Sequence changes in a nanobody modelled against Deinococcus 7,8-dihydroneopterin aldolase

The target is 7,8-dihydroneopterin aldolase from Deinococcus, an enzyme of folate biosynthesis, and the binder is a nanobody (VHH) of 118 residues. All structures and outcomes described here come from computation, and none has been checked by experiment.

Target sequence: MNSRVVLQGLEFFARHGVFAAETELGARFVVDAELHYPFADLNDDLSGAVNYAEAYALIAQLVTQERFDLIETLAARIARGLLAAHLPLQRVTVRVHKPAAPVAGIFRDIYAELTLDRETQSA

Starting nanobody: QVQLVEYGGGSVQAGGYLRLSCVASGSTFPPSAMGWYRQAPGKERELVASISLGGFTNYADSVKGRFTISRDNAKNTVYLQMNSLKPEDTAVYYCAAALSSGGGAIYWGQGTQVTVSS

This is the structural model for those sequences.
């Protein structure tokens, strides 16, 4: 079974990247996050669910209040943060989109994607 | 390396109560999430309750209304108040924590036995 809540199309303005134009002018970034956890025992009760408002707030904080050279790094930071913040999560997938990437070419989008499973091991 | 130590387990009669606590040592940050799992003989370990750093709580359906999780971030401690205990609550209870620095891995305590007799 593979159940998830998806936060899709979260838009932010930020200054991630290695080029001066990126750090000086900023750009629009889009984040998707898939929160994978079991739905079987929810019983229509908020206490059985992952709080996606808290998940949104964490993503917003990382995207807007930290700065990274690589969208791969931002994606990894978001994924690790979400797993650390929400014990019921078993897997998270994060996509960080950079539609205005400074690449000479015609394209709709460039993004980094990371899927991270929870490790259930050692103290 | 984080160490989790559980306190407060023991034996009690049905209808009674117990309060578990767990202290996370070896870290200067509060864990991003803390919680309690339990494992009865012949069963898989299950999440009983969890609490986020911001205080959002989750409970297994079997304990809703009877158990309350809370945390004290200044003391890196999580608590589980267990009321109206039933024999089916008998299990080893494990403290769990997830750290942002640990990539979301769950760190486990050694476990404390809770036994509820009819």
């Amino acid at each position: 079974m593979n159940s998830r809540v998806v936060l899709q199309g979260l838009e932010f303005f930020a200054r991630h990247g290695v080029f001066a134009a990126e750090t000086e002018l900023g750009a629009r970034f889009v984040v998707d996050a898939e929160l994978h956890y079991p739905f079987a025992d929810l019983n229509d009760d908020l206490s059985g669910a992952v709080n996606y408002a808290e998940a949104y707030a964490l993503i917003a904080q990382l995207v807007t209040q930290e700065r990274f050279d690589l969208i791969e790094t931002l994606a990894a930071r978001i994924a690790r943060g979400l797993l650390a913040a929400h014990l019921p999560l078993q897997r998270v997938t994060v996509r960080v989109h950079k539609p205005a990437a400074p690449v000479a070419g015609i394209f709709r989008d460039i993004y980094a994607e990371l899927t991270l499973d929870r490790e259930t091991q050692s103290a | 390396q984080v160490q989790l130590v559980e306190y407060g387990g023991g034996s009690v009669q049905a209808g009674g109560y117990l309060r578990l606590s767990c202290v996370a040592s070896g870290s200067t940050f509060p864990p991003s999430a803390m919680g309690w799992y339990r494992q009865a003989p012949g069963k898989e370990r299950e999440l009983v309750a969890s609490i986020s750093l911001g205080g959002f709580t989750n409970y297994a359906d079997s304990v809703k209304g009877r158990f309350t999780i809370s945390r004290d971030n200044a003391k890196n401690t999580v608590y589980l108040q267990m009321n109206s205990l039933k024999p089916e609550d008998t299990a080893v209870y494990y403290c769990a924590a997830a750290l942002s620095s640990g990539g979301g891995a769950i760190y486990w305590g050694q476990g404390t036995q809770v036994t509820v007799s009819s």

The site on the target comprises a stretch of loop and short helix from A40 to E54, a helix and the following loop from R80 to P88, and the C-terminal segment around R118 to Q121. Residues are numbered sequentially along each chain, not by an antibody scheme. Every change is made in the nanobody, and each variant is built on and compared with the running best, which is initially the starting design.

1. S52L replaces a CDR2 serine that hydrogen-bonds to the target's E54. Computed binding goes down sharply, and the variant has no reliably modelled pose. Leucine cannot form that hydrogen bond and probably puts too much nonpolar bulk beside the carboxylate. The starting design is retained.

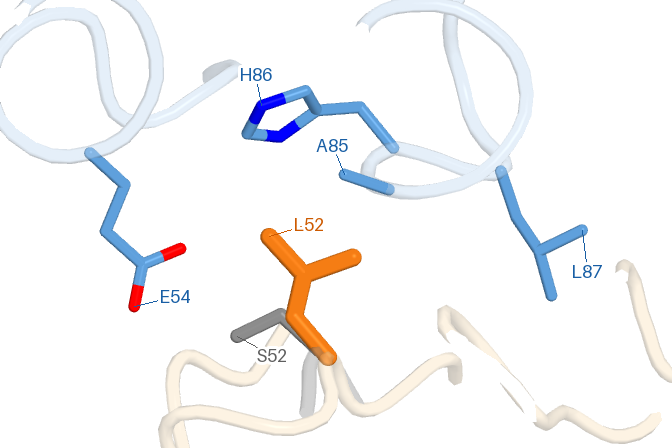
S52L laid onto the earlier design's pose near target E54, A85, H86 and L87, with the old side chain in gray, the new one in orange and the target's residues in blue. Only one of the repeated predictions is pictured each time, with dashes for its possible hydrogen bonds; some don't hold up in repeat predictions, and the text doesn't count them.

2. A105R alters a CDR3 alanine that only grazes the target's E119. Predicted affinity is essentially unchanged. The arginine brushes E119 and Q121 without forming a salt bridge, and nanobody K64 stops packing against target D45. A nearby opposite charge seems to offer little when the two groups do not pair, and the change is not kept.

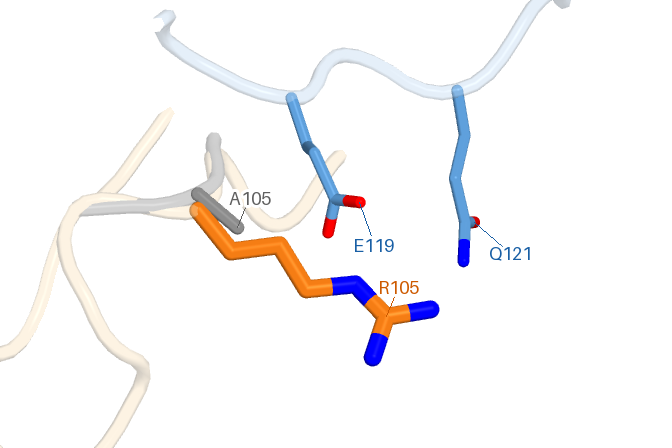
A105R beside target E119 and Q121.

3. S32V+G103L+I106E combines one change in CDR1 with two in CDR3. S32 rests against target A84, G103 lies at the fringe of R80, L83 and L116, and I106 packs against L87 and R118 while pairing its backbone with E119. The combination is predicted to destabilize the complex severely, leaving no dependable pose. A charge placed against L87 and near E119 is a plausible cause, although the added bulk at 32 or 103 could matter as much. The starting design remains the running best.

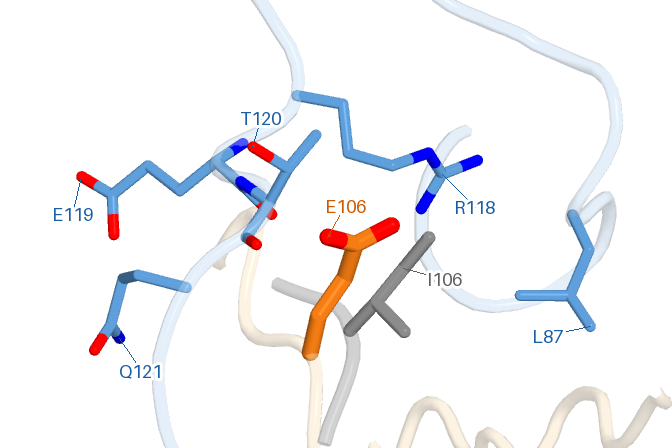
I106E superimposed on the earlier design's pose, with target L87, R118, E119, T120 and Q121.

4. F56Y+A105L changes the CDR2 phenylalanine that lies against target L46 and N51, together with the CDR3 alanine near E119. This variant is expected to be a stronger binder and becomes the running best. Y56 keeps the contact with N51 and hydrogen-bonds to the backbone of L46 and A49. L105 settles against Q121, and framework W108 gains contact with target A123. The tyrosine hydroxyl probably helps by engaging exposed backbone groups, but the two contributions cannot be separated here.

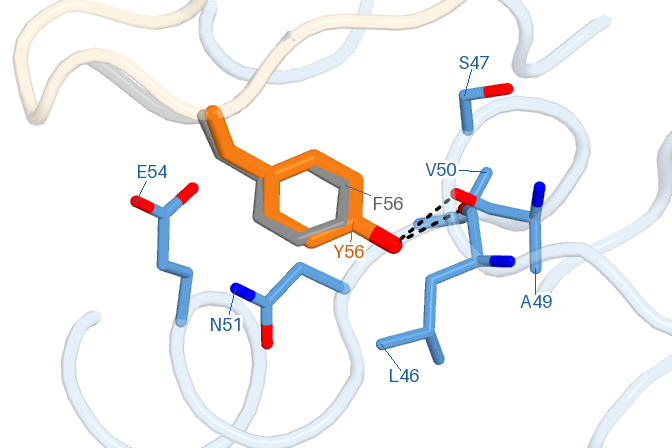
F56Y among target L46, S47, A49, V50, N51 and E54.

5. A33V+Y56Q changes a CDR1 alanine seated against target A85 and L87, and the tyrosine bonded to the L46 and A49 backbone. The pair is computed to be strongly unfavorable, and no convincing pose emerges. Valine may crowd a close-fitting spot, while the flexible glutamine may be a poor substitute for a rigid ring. Neither change is carried forward.

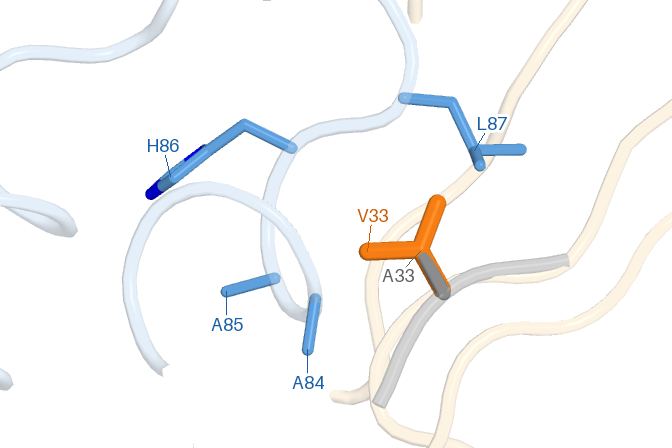
A33V placed on the earlier design's pose, next to target A84, A85, H86 and L87.

6. S52T adds a methyl group to the CDR2 serine that hydrogen-bonds to target E54. The change is expected to enhance affinity and joins the running best. Threonine preserves the hydrogen bond and also packs against E54. Set beside the leucine of variant 1, this suggests that the position accepts a little extra volume provided the hydroxyl remains.

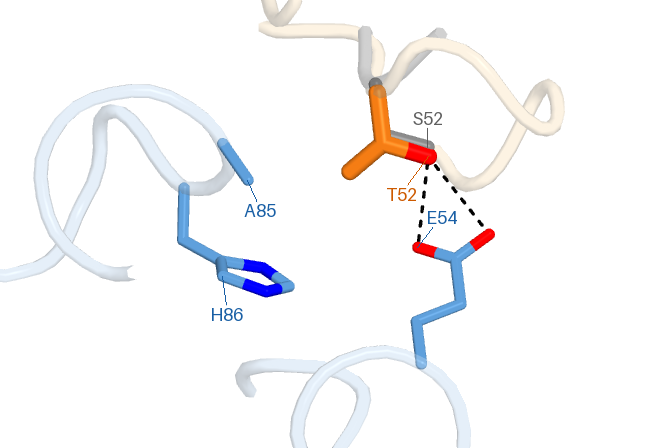
S52T with target E54, A85 and H86.

7. T52D+L99V replaces that threonine, with its bond and packing to E54, and a CDR3 leucine in marginal contact with target A84. Computed binding falls steeply, and the nanobody can no longer be placed with confidence. Aspartate would set one carboxylate against another, which makes repulsion the likeliest explanation, though an effect of L99V cannot be excluded. The running best keeps T52 and L99.

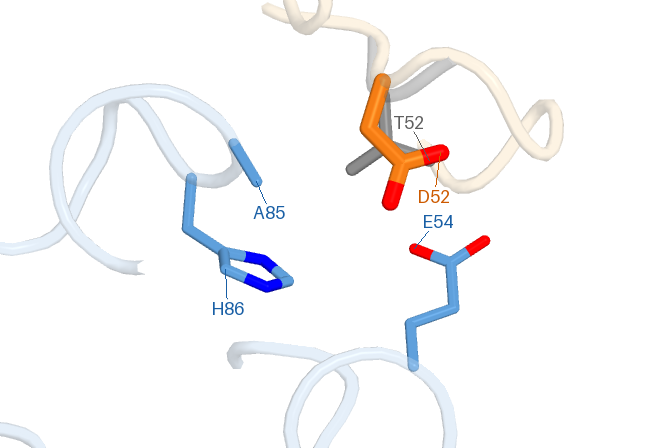
T52D overlaid on the earlier design's pose, near target E54, A85 and H86.

8. A33S+T57P+S100A involves all three CDRs. A33 sits against target A85 and L87, whereas T57 and S100 only skim S47 and A84, respectively. Together the changes are predicted to stabilize the complex, and all three are carried forward. S33 retains the packing and adds a hydrogen bond to the backbone of A84, while P57 and A100 remain peripheral. That bond is the most visible gain, but proline may also stiffen CDR2, so no single change can be credited.

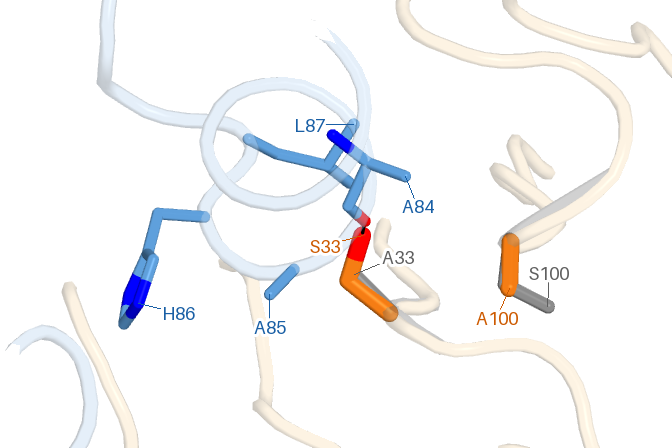
A33S and S100A alongside target A84, A85, H86 and L87.

9. G35T introduces a side chain at the end of CDR1, where glycine makes only faint contact with target L87. The variant is expected to be a much weaker binder, has no trustworthy pose and is set aside. So slight a contact does not explain the loss. A branched side chain may crowd L87 or disturb neighbouring residues of the nanobody.

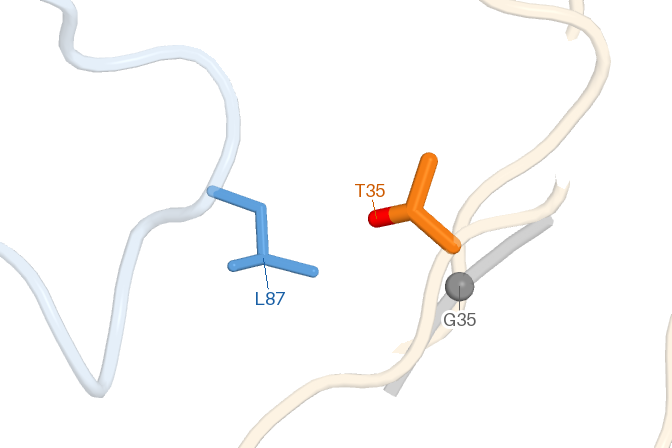
G35T and target L87.

10. G104F replaces a CDR3 glycine whose backbone hydrogen-bonds to target R118. This is expected to reduce affinity. The phenylalanine lies against R80, but the bond to R118 disappears. Glycine probably allows a backbone geometry whose value the new packing does not match, and G104 stays.

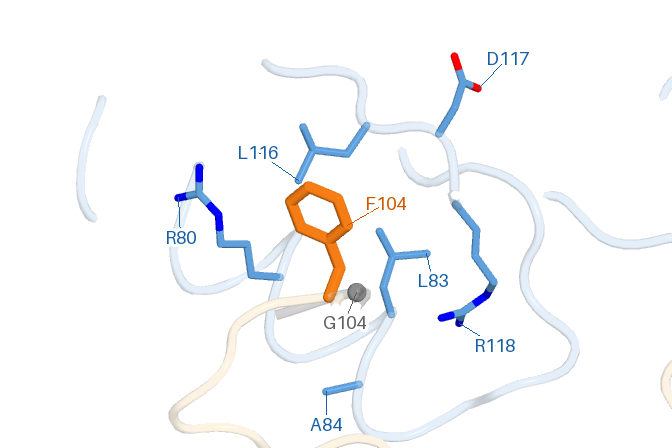
G104F amid target R80, L83, A84, L116, D117 and R118.

11. Y56T shortens the CDR2 residue that rests on target N51 and bonds to the backbone of L46 and A49. Computed binding goes down. Threonine still touches N51 and forms a hydrogen bond to E54, and nanobody N58 gains contact with target G48, but the backbone bonds from position 56 are lost. This single change suggests that a hydroxyl is not enough without the reach and surface of the ring. Y56 is retained.

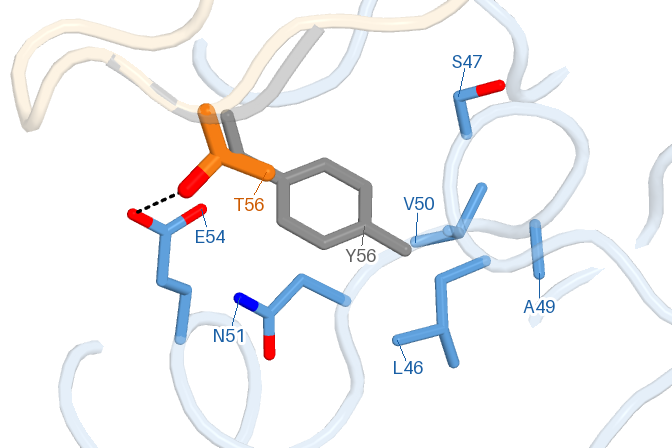
Y56T with target L46, S47, A49, V50, N51 and E54.

12. S50T+Y56R changes the CDR2 serine that lies against target L87, along with the tyrosine anchored to L46, A49 and N51. The result is computed to be highly unfavorable and is not adopted. T50 touches both L87 and P88, and R56 packs against N51 and E54, forming a salt bridge with the latter. Nanobody N58 and D61 gain contacts with target G48 and N43. However, the tyrosine's backbone bonds vanish, T52 loses its hold on E54, and Y59 no longer packs against S47. Arginine may compete with T52 for the glutamate, or T50 may shift the loop; in either case the salt bridge does not compensate.

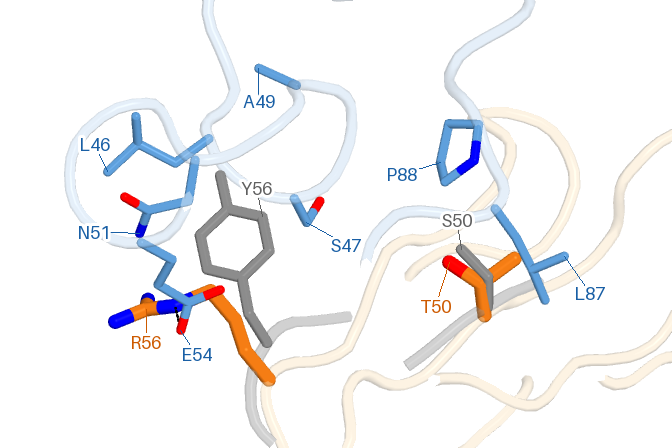
Y56R and S50T with target L46, S47, A49, N51, E54, L87 and P88.

13. S33P+M34L+N58G spans CDR1 and CDR2. S33 bonds to the backbone of target A84 and contacts A85 and L87, M34 scarcely reaches L87, and N58 bonds to the backbone of S47 and A49 while resting on P88. The set is predicted to destabilize the complex greatly. P33 has no persistent contact, L34 takes over the packing against A85 and L87, and G58 merely grazes S47. In addition, S32 leaves A84 and Y56 loses its bond to A49, although D61 gains one to N43. Removing polar anchors from both loops probably loosens their neighbours too, and the running best stands.

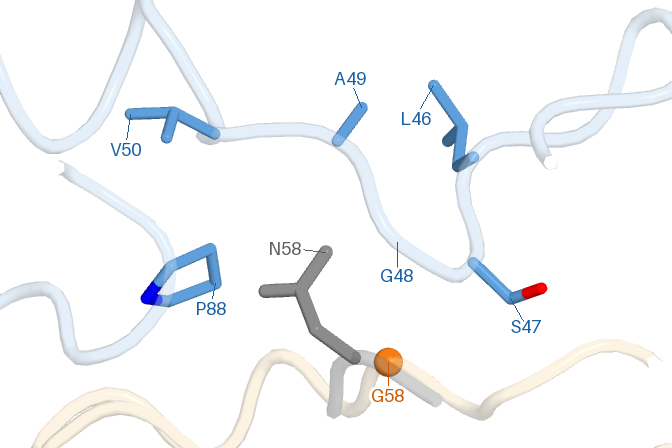
N58G near target L46, S47, G48, A49, V50 and P88.

14. Y56F+G103S removes the hydroxyl that bonds to the backbone of target L46 and A49, and changes a CDR3 glycine at the edge of R80, L83 and A84. This variant is expected to be a weaker binder and is not kept. F56 lies against L46 and N51 without hydrogen bonds, S103 only brushes R80, and N58 picks up contact with G48. The outcome agrees with variant 4 in pointing to the tyrosine hydroxyl, though both comparisons include a second change.

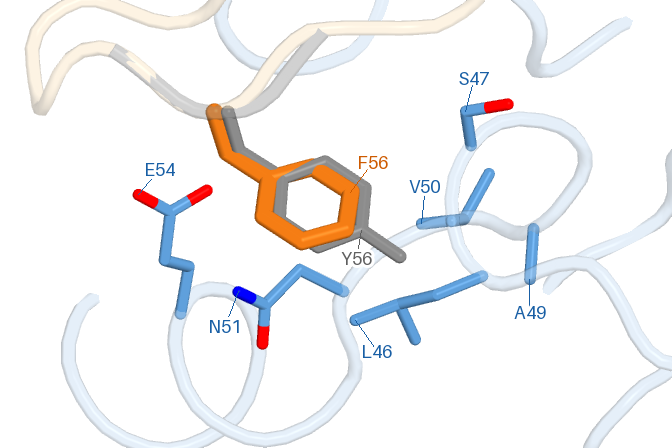
Y56F beside target L46, S47, A49, V50, N51 and E54.

15. S33L+Y56H replaces the serine seated at target A84, A85 and L87 and the tyrosine that engages L46, A49 and N51. The pair is expected to reduce affinity drastically, and its pose is uncertain. Leucine lacks the hydroxyl and may be too large, while histidine is probably too short to reproduce the tyrosine's bonds. Both changes are discarded.

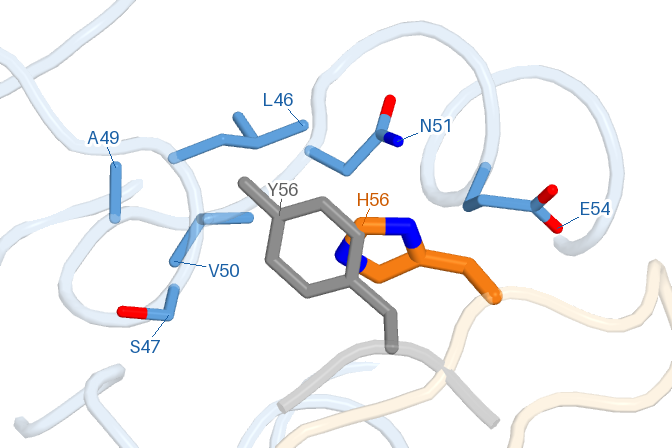
Y56H laid onto the earlier design's pose, with target L46, S47, A49, V50, N51 and E54.

The best design overall is variant 8, which differs from the start by A33S+S52T+F56Y+T57P+S100A+A105L. It is predicted to be a much stronger binder than the starting nanobody, and its interface is modelled with confidence.

Final nanobody: QVQLVEYGGGSVQAGGYLRLSCVASGSTFPPSSMGWYRQAPGKERELVASITLGGYPNYADSVKGRFTISRDNAKNTVYLQMNSLKPEDTAVYYCAAALASGGGLIYWGQGTQVTVSS

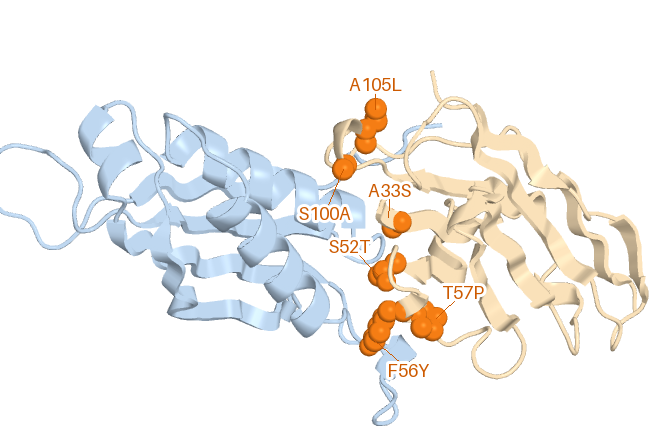
The whole final complex, with the target in pale blue, the nanobody in pale orange and the side chains that differ from the start as orange spheres.

Against this target, the predictions favor hydrogen bonds to exposed backbone, supported by close packing. CDR2 carries much of the interface. Tyrosine at 56 reaches the target's L46 and A49 backbone, asparagine at 58 bonds to S47 and A49, and the Y59 backbone pairs with S47. Position 52 does best with a small hydroxyl-bearing side chain facing E54, threonine in preference to serine. Around target A84, A85 and L87, the favored design keeps small residues, with serine at 32, 33 and 50 and glycine at 35. In CDR3, glycine at 104 preserves the backbone bond to R118, and isoleucine at 106 covers L87 and R118, although the choices at 32, 33, 50, 58 and 106 are examined only in combinations.

The predictions argue against leucine or a negative charge opposite E54, against added bulk at 35 or 104 and probably at 33, and against replacing Y56. A new salt bridge or aromatic contact is not expected to help where it comes at the cost of these hydrogen bonds.